A phenylalanine in a loop is the most distinctive residue of this site on the target, a DUF2237 domain-containing protein from Pezizomycotina. The site also includes a tyrosine, a stretch of loop with several hydrophobic residues, and a helix carrying an arginine. The binder is a helical minibinder of 63 residues. Nothing here is measured in a lab: the structures are predictions, and each effect is judged from the computed interface.

Target sequence: MSKSLNVFKKPLALHSTNPMTGYLRNGYCEVPASDFGNHSVAAEVTEEFLDFTAKQGNDLRPVGLKGGCKWCLCASRWLEAFDAREREPAGEKIVPKIFLNATNEKALGKIELEILKKYAADKEA

Starting binder: NKKEKKIIKLLKGKSDDEIFSIFQNMFKKVKSPKEISALTKFLLSAALKFKSKKGIKVLAKYL

A model of the two together, with the target as the first chain:
């Protein structure tokens, strides 16, 4: 059970164990002090995101990800896709959906809650 | 590219378990966010070249 809080200041929900994700490799998007990448964003990636982020030097396919896979993304990598969506041919398809209940509150240091909600696949539990 | 040739020589002939240990030890030697990021990108290409499943497992933590 995670002791971290999500973006609603409630207990952080599990994101995924298949694939196993999270900086601590326990399925939660936990962000301990050692996680300089801030892997706080509980996402479901698309093939278009995987293509885009690989071009930015963040190739996730080697770890087994395909479109539809859940992953705790670096906040900056999610934001990179969000910022590029209007100039990329695939448009909004490059921006992963977000599971707010599994997204660590530390994502709010990089991304406004209203922006996260725009891409949410879930609601506050 | 010379750093890439060095890591390839280091990993040649190593088992997947040995690659896992080598990668873990390399991360013990770096402490700054910049060094960790650079090392992760660098080792990813090596892990792919050697098809190292356990090498990828070490790197997944940082991706």
């Amino acid at each position: 059970m995670s002791k971290s809080l999500n973006v609603f200041k409630k207990p952080l929900a599990l994101h995924s164990t298949n694939p196993m994700t999270g900086y601590l490799r326990n399925g939660y998007c936990e962000v301990p002090a050692s996680d300089f990448g801030n892997h706080s964003v509980a996402a479901e990636v698309t093939e278009e995101f995987l293509d885009f982020t690989a071009k930015q030097g963040n190739d996730l396919r080697p770890v087994g990800l395909k479109g539809g896979c859940k992953w705790c993304l670096c906040a900056s990598r999610w934001l990179e896709a969000f910022d590029a969506r209007e100039r990329e041919p695939a448009g909004e398809k490059i921006v992963p959906k977000i599971f707010l209940n599994a997204t660590n509150e530390k994502a709010l240091g990089k991304i406004e809650l209203e922006i996260l909600k725009k891409y949410a696949a879930d609601k506050e539990a | 590219n010379k750093k890439e040739k060095k890591i390839i020589k280091l990993l040649k002939g190593k088992s997947d378990d040995e690659i896992f240990s080598i990668f873990q030890n390399m991360f013990k030697k770096v402490k700054s966010p910049k060094e960790i990021s650079a090392l992760t990108k660098f080792l990813l290409s090596a892990a792919l070249k050697f098809k190292s499943k356990k090498g990828i497992k070490v790197l997944a933590k940082y991706l």

At the start, the binder's third helix rests on target F36 and P62, while its fourth helix and tail meet target Y23, L60, P62, V63 and W71. All substitutions are in the binder, and each variant is built on and compared with the baseline, meaning the best design so far.

The first variant combines K41L, I56F and K61M. Binder K41 grazes target G57, I56 sits against target P62 and V63, and K61 lies on target Y23. Predicted binding is weaker. No reliable complex emerges, so the contacts cannot show which substitution is responsible.

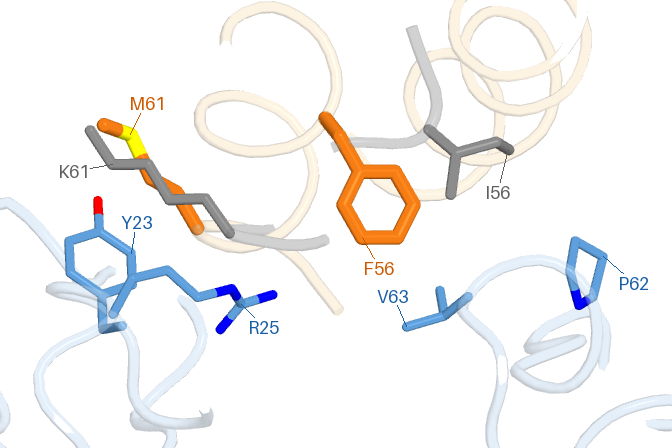
K61M and I56F near target Y23, R25, P62 and V63, with old side chains in gray, new ones in orange and target residues in blue. These views use one predicted model apiece and draw its polar contacts as dashes; some don't hold up in repeat predictions, and the text doesn't count them.

I36V, L48H and L63F change three hydrophobic residues that touch target F36, P62 and L60, respectively. Together they are predicted to diminish binding. The binder's placement becomes uncertain, perhaps because several nonpolar contacts are reshaped at once.

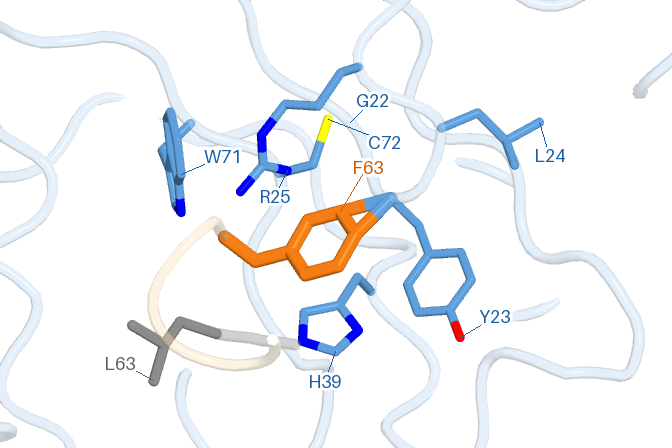
L63F with target Y23, L24, H39 and W71 among the surrounding residues.

K61R alone replaces the fourth-helix lysine lying on target Y23. Predicted binding is essentially unchanged, and the starting design remains the baseline. Arginine keeps the packing and adds a hydrogen bond to the Y23 backbone, which apparently counts for little by itself.

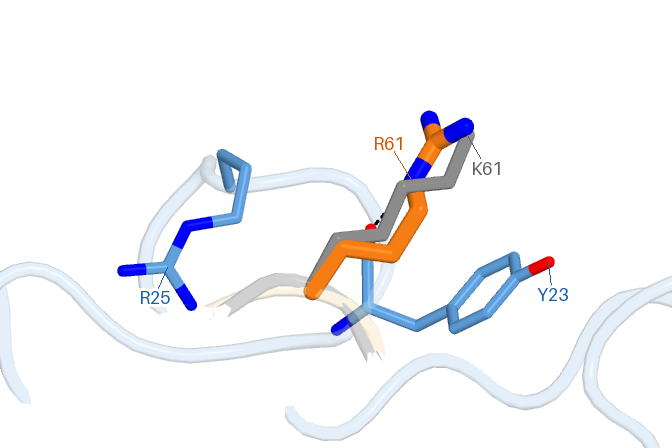
K61R beside target Y23 and R25.

The next variant joins K61R to P33L and K41R in the third helix, where P33 touches target F36 and K41 only brushes target G57. Predicted binding is stronger, and all three substitutions enter the baseline. L33 keeps the F36 contact, R41 settles against G57, and R61 again bonds to the target Y23 backbone. Since K61R alone is neutral, the gain probably involves one or both of the others.

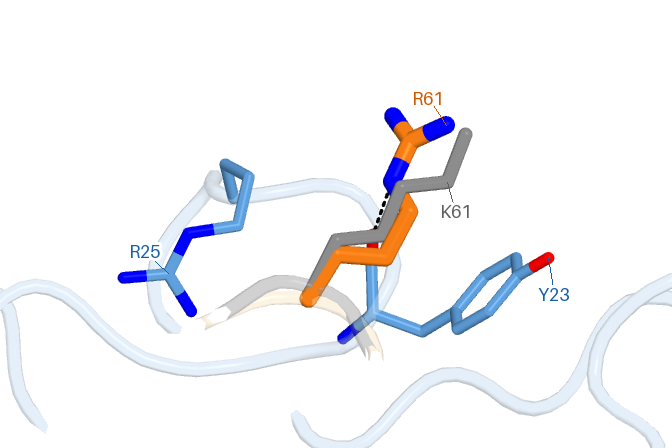
K61R, one of this variant's substitutions, with target Y23 and R25.

S37Y and R61Q alter a serine just within reach of target R77 and the arginine bonded to target Y23. The pair is predicted to diminish binding sharply, leaving no dependable model of the complex. Tyrosine may crowd the interface and glutamine may cover Y23 less well, but the two effects cannot be separated.

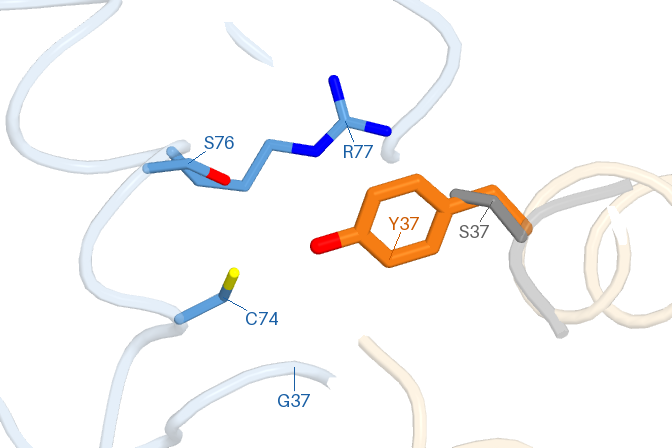
S37Y near target G37, C74, S76 and R77.

L44I, R61M and L63W replace the binder residues resting on target P62, Y23 and L60, in that order. Predicted binding is far weaker, and the binder has no clear docked position. Methionine cannot make arginine's side-chain hydrogen bonds and tryptophan needs much more room than leucine, so either could contribute.

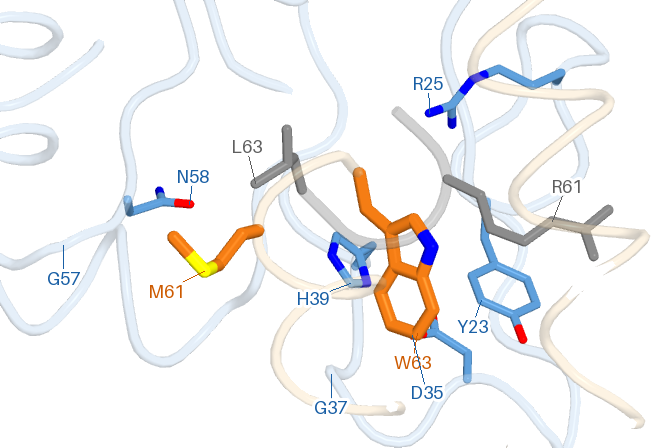
L63W and R61M with target Y23, R25, H39 and N58.

Taken alone, L44I changes the branching of the third-helix leucine that touches target P62. It is predicted to boost binding and is carried forward. I44 still meets P62, while binder Y62 gains a backbone hydrogen bond to target H39, which suggests a small shift in how the binder sits. It also points to R61M, L63W or both as the likely trouble in the previous variant.

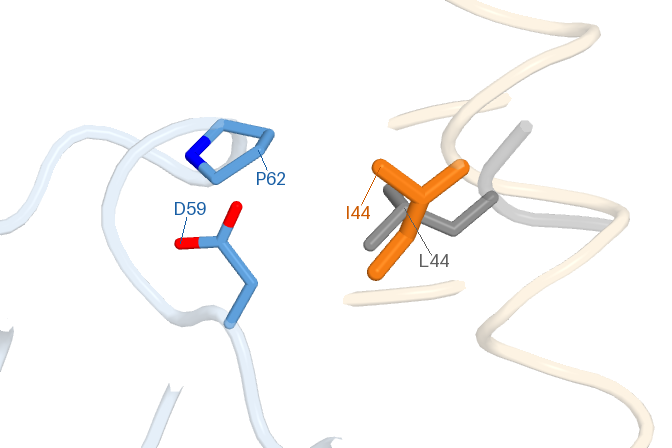
L44I next to target D59 and P62.

K31V, S37D and I44V come together. In this baseline, the binder's loop residue K31 leans on target F36, S37 hydrogen-bonds to target R77, and I44 contacts target P62. Predicted binding falls steeply, with no trustworthy arrangement of the two chains. An aspartate near an arginine looks attractive on paper, but any benefit from it does not rescue this combination.

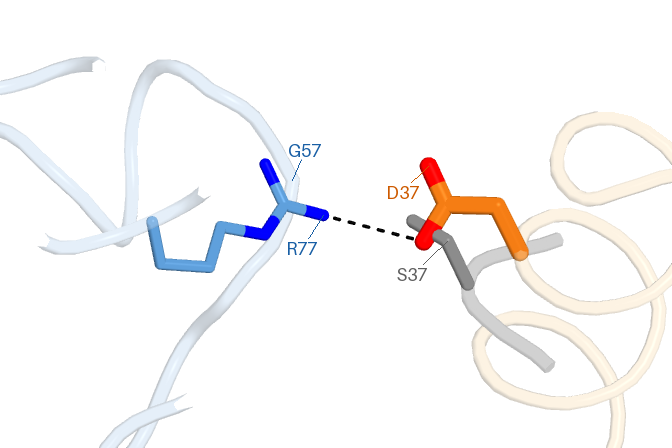
S37D near target G57 and R77.

L33A trims a leucine that only skims target F36, G37, C74 and S76. Much weaker binding is predicted, and the binder can no longer be placed with confidence. Such light contacts do not readily explain so large a loss. Possibly leucine fills space at this end of the third helix that a methyl group leaves open.

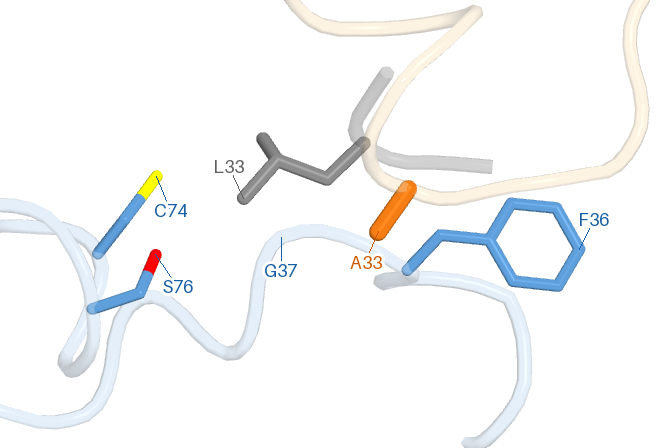
L33A, with the variant laid onto the earlier design's pose, beside target F36, G37, C74 and S76.

I36R puts a long, charged side chain in place of a third-helix isoleucine that now hardly reaches target F36. Predicted binding is far stronger, making this the new baseline. R36 itself makes only glancing contact with target F36, G37, H39 and R77. Elsewhere, binder Q24 in the second helix gains hydrogen bonds to target Y23 and the S34 backbone and packs against F36, while I44 leaves target P62. The likely explanation is indirect: the binder reseats in a way that draws in its second helix.

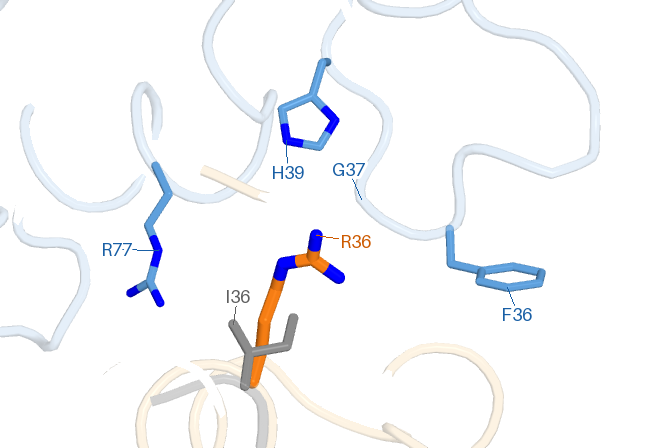
I36R, with the old binder laid onto the new pose, among target F36, G37, H39 and R77.

T40I and R41S change neighbors that both hold the target's main chain. T40 hydrogen-bonds to G57, and R41 bonds to K55 while lying against G57. This variant is predicted to diminish binding greatly and yields no convincing complex. Isoleucine lacks a hydroxyl and serine lacks arginine's reach, so both bonds are plausibly lost.

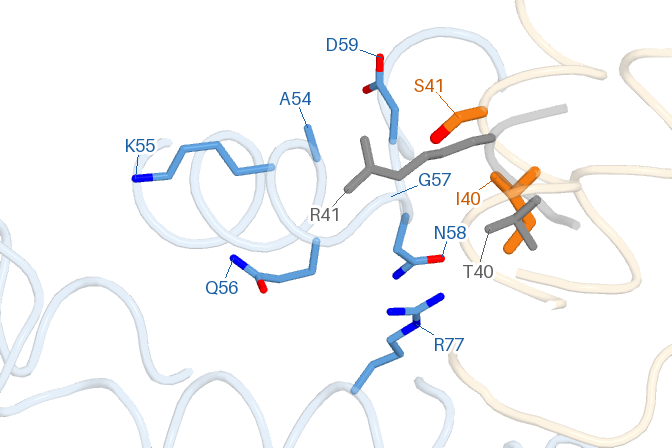
T40I and R41S along target A54 to D59, with R77 also drawn.

I56E swaps the fourth-helix isoleucine on target P62 and V63 for an acid. Predicted binding is much weaker. Glutamate makes only faint contact with that pair, and binder T40 loses its bond to the target G57 backbone. A carboxylate is costly to strip of water, and these nonpolar side chains probably offer nothing in return.

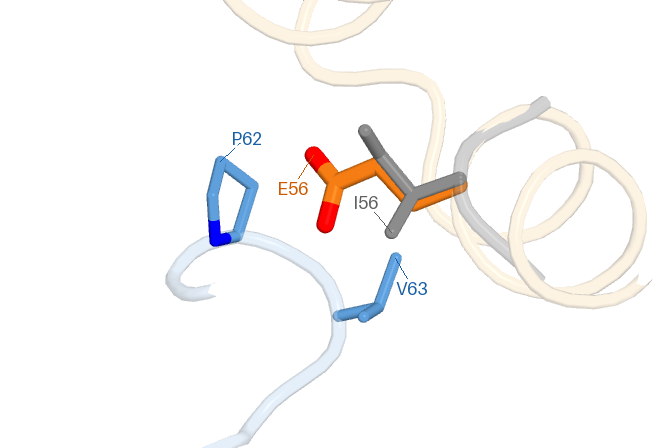
I56E facing target P62 and V63.

R41K keeps the positive charge of the residue that bonds to the target K55 backbone and rests on G57. Predicted binding holds about level, so R41 stays. Lysine gives up those contacts, but its backbone hydrogen-bonds to that of target G57, which may compensate.

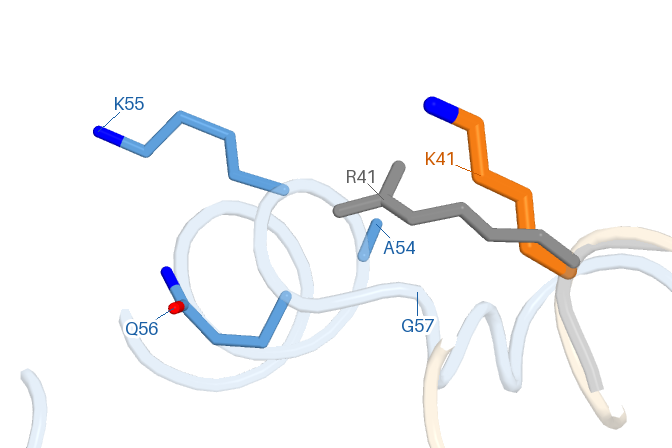
R41K beside target A54, K55, Q56 and G57.

In the second helix, K28R replaces a lysine lying against target F36. There is no appreciable change in predicted binding, and the baseline keeps K28. Arginine makes the same contact, presumably because either long side chain can lie along the ring.

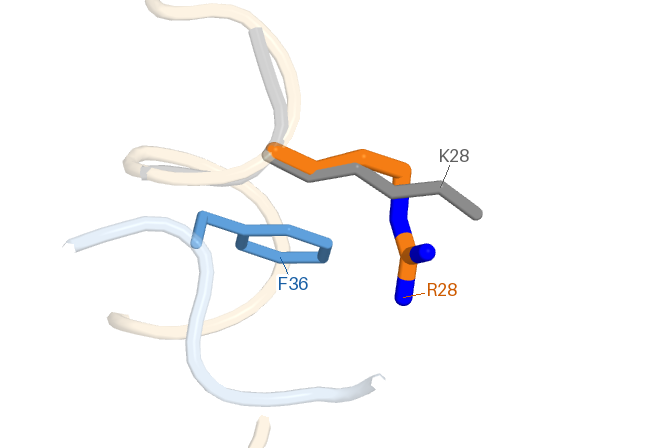
K28R next to target F36.

S37K lengthens a serine that now hydrogen-bonds to both target R77 and the target Q56 backbone. The prediction is for far weaker binding. Lysine forms a salt bridge with target E80, but it also presses against R77, bringing two positive charges together. Binder Q24 comes off target F36, L33 comes off R77, and T40 loses its bond to target G57, although I44 picks up target N58. Bulk and repulsion seem to outweigh the new salt bridge.

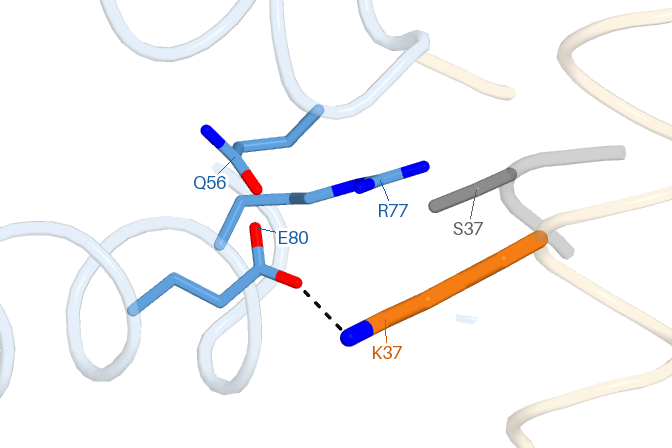
S37K with target Q56, R77 and E80.

F50Y and L63V change a third-helix residue with no consistent target contact and the terminal leucine, which touches target L60. They are predicted to boost binding, and both join the baseline. Y50 still has no regular partner. Binder V63 nestles against target N58, L60 and V63 and makes a backbone hydrogen bond to target W71, though T40 loses its bond to target G57. The contacts suggest that a smaller terminal residue tucks in better, but neither substitution is tested alone.

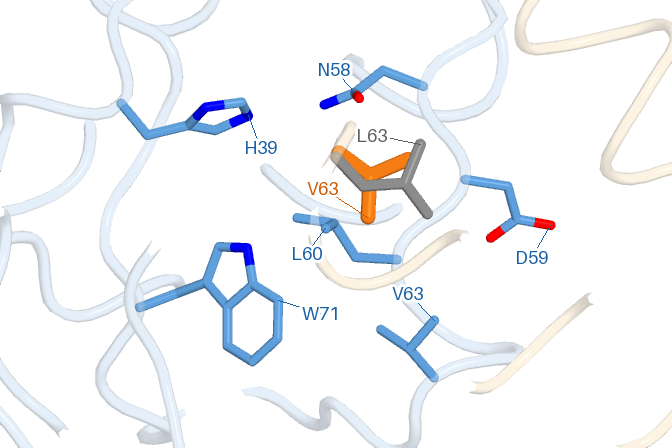
L63V among target H39, N58, D59, L60, V63 and W71.

Y62F removes the hydroxyl from a fourth-helix tyrosine in light contact with target H39 and N58. Predicted binding is much the same, and Y62 is retained. Phenylalanine still brushes H39, so the hydroxyl appears to contribute little.

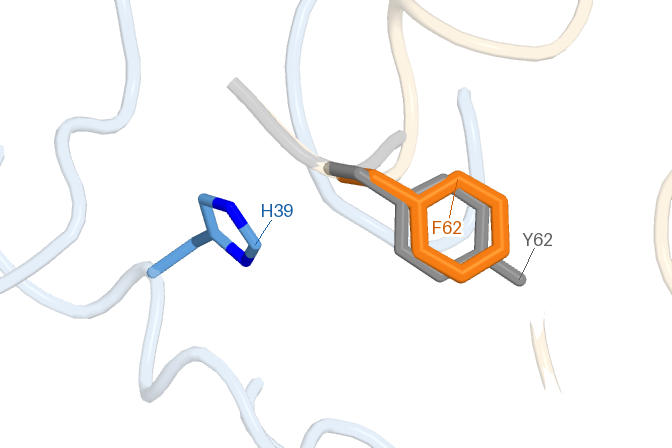
Y62F beside target H39.

I56M offers target P62 and V63 a flexible, unbranched side chain in place of the isoleucine that covers them. This leaves predicted binding about where it is, and the baseline keeps I56. Methionine preserves both contacts, consistent with a patch that needs nonpolar cover more than one exact shape.

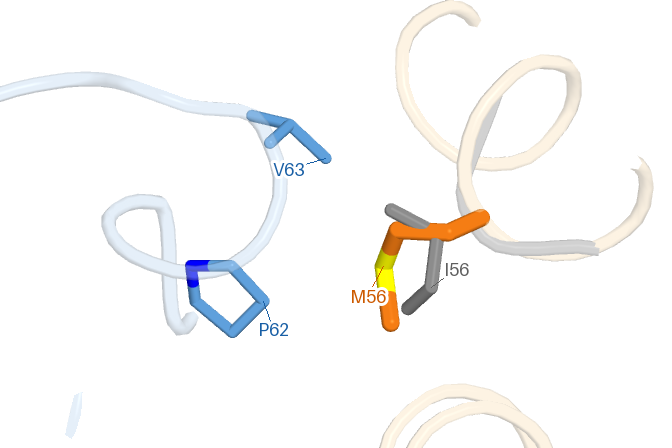
I56M facing target P62 and V63.

The best design overall carries P33L, I36R, K41R, L44I, F50Y, K61R and L63V. Its predicted binding is far stronger than that of the start, and its interface is modelled with confidence.

Final binder: NKKEKKIIKLLKGKSDDEIFSIFQNMFKKVKSLKERSALTRFLISAALKYKSKKGIKVLARYV

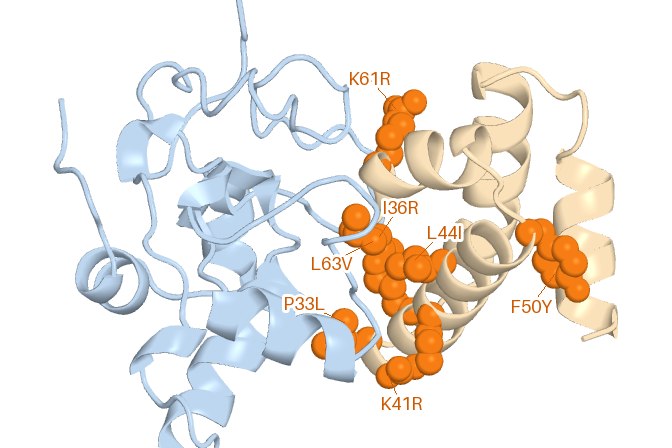
The whole final complex, with the target in pale blue, the binder in pale orange and the side chains that differ from the start as orange spheres.

For this target, the predictions favor moderately sized nonpolar side chains over the patch formed by its L60, P62, V63 and W71. Binder L48, I56, A60 and V63 provide that cover, and methionine serves about as well at 56. The target's aromatic loop residues take a mix of packing and hydrogen bonds: binder F20, Q24 and R61 surround Y23, while Q24 and a lysine or arginine at 28 lie against F36.

Along the binder's third helix, the predictions favor leucine over alanine at 33, against target S76 and R77, and a small serine at 37 to bond with target Q56 and R77. Position 41 suits a long basic residue near target K55 and G57, and at 44 isoleucine, which ends up on target D59, is preferred to leucine. Arginine is strongly favored over isoleucine at 36, apparently for its effect on how the whole binder sits.

The clearest things to avoid, each predicted to weaken binding greatly on its own, are an acid at binder position 56, a lysine at 37 beside the target's arginine, and trimming 33 to alanine. Large aromatics at 37, 56 or 63, and the joint replacement of T40 and R41, also deserve caution, though that evidence comes only from variants with several substitutions.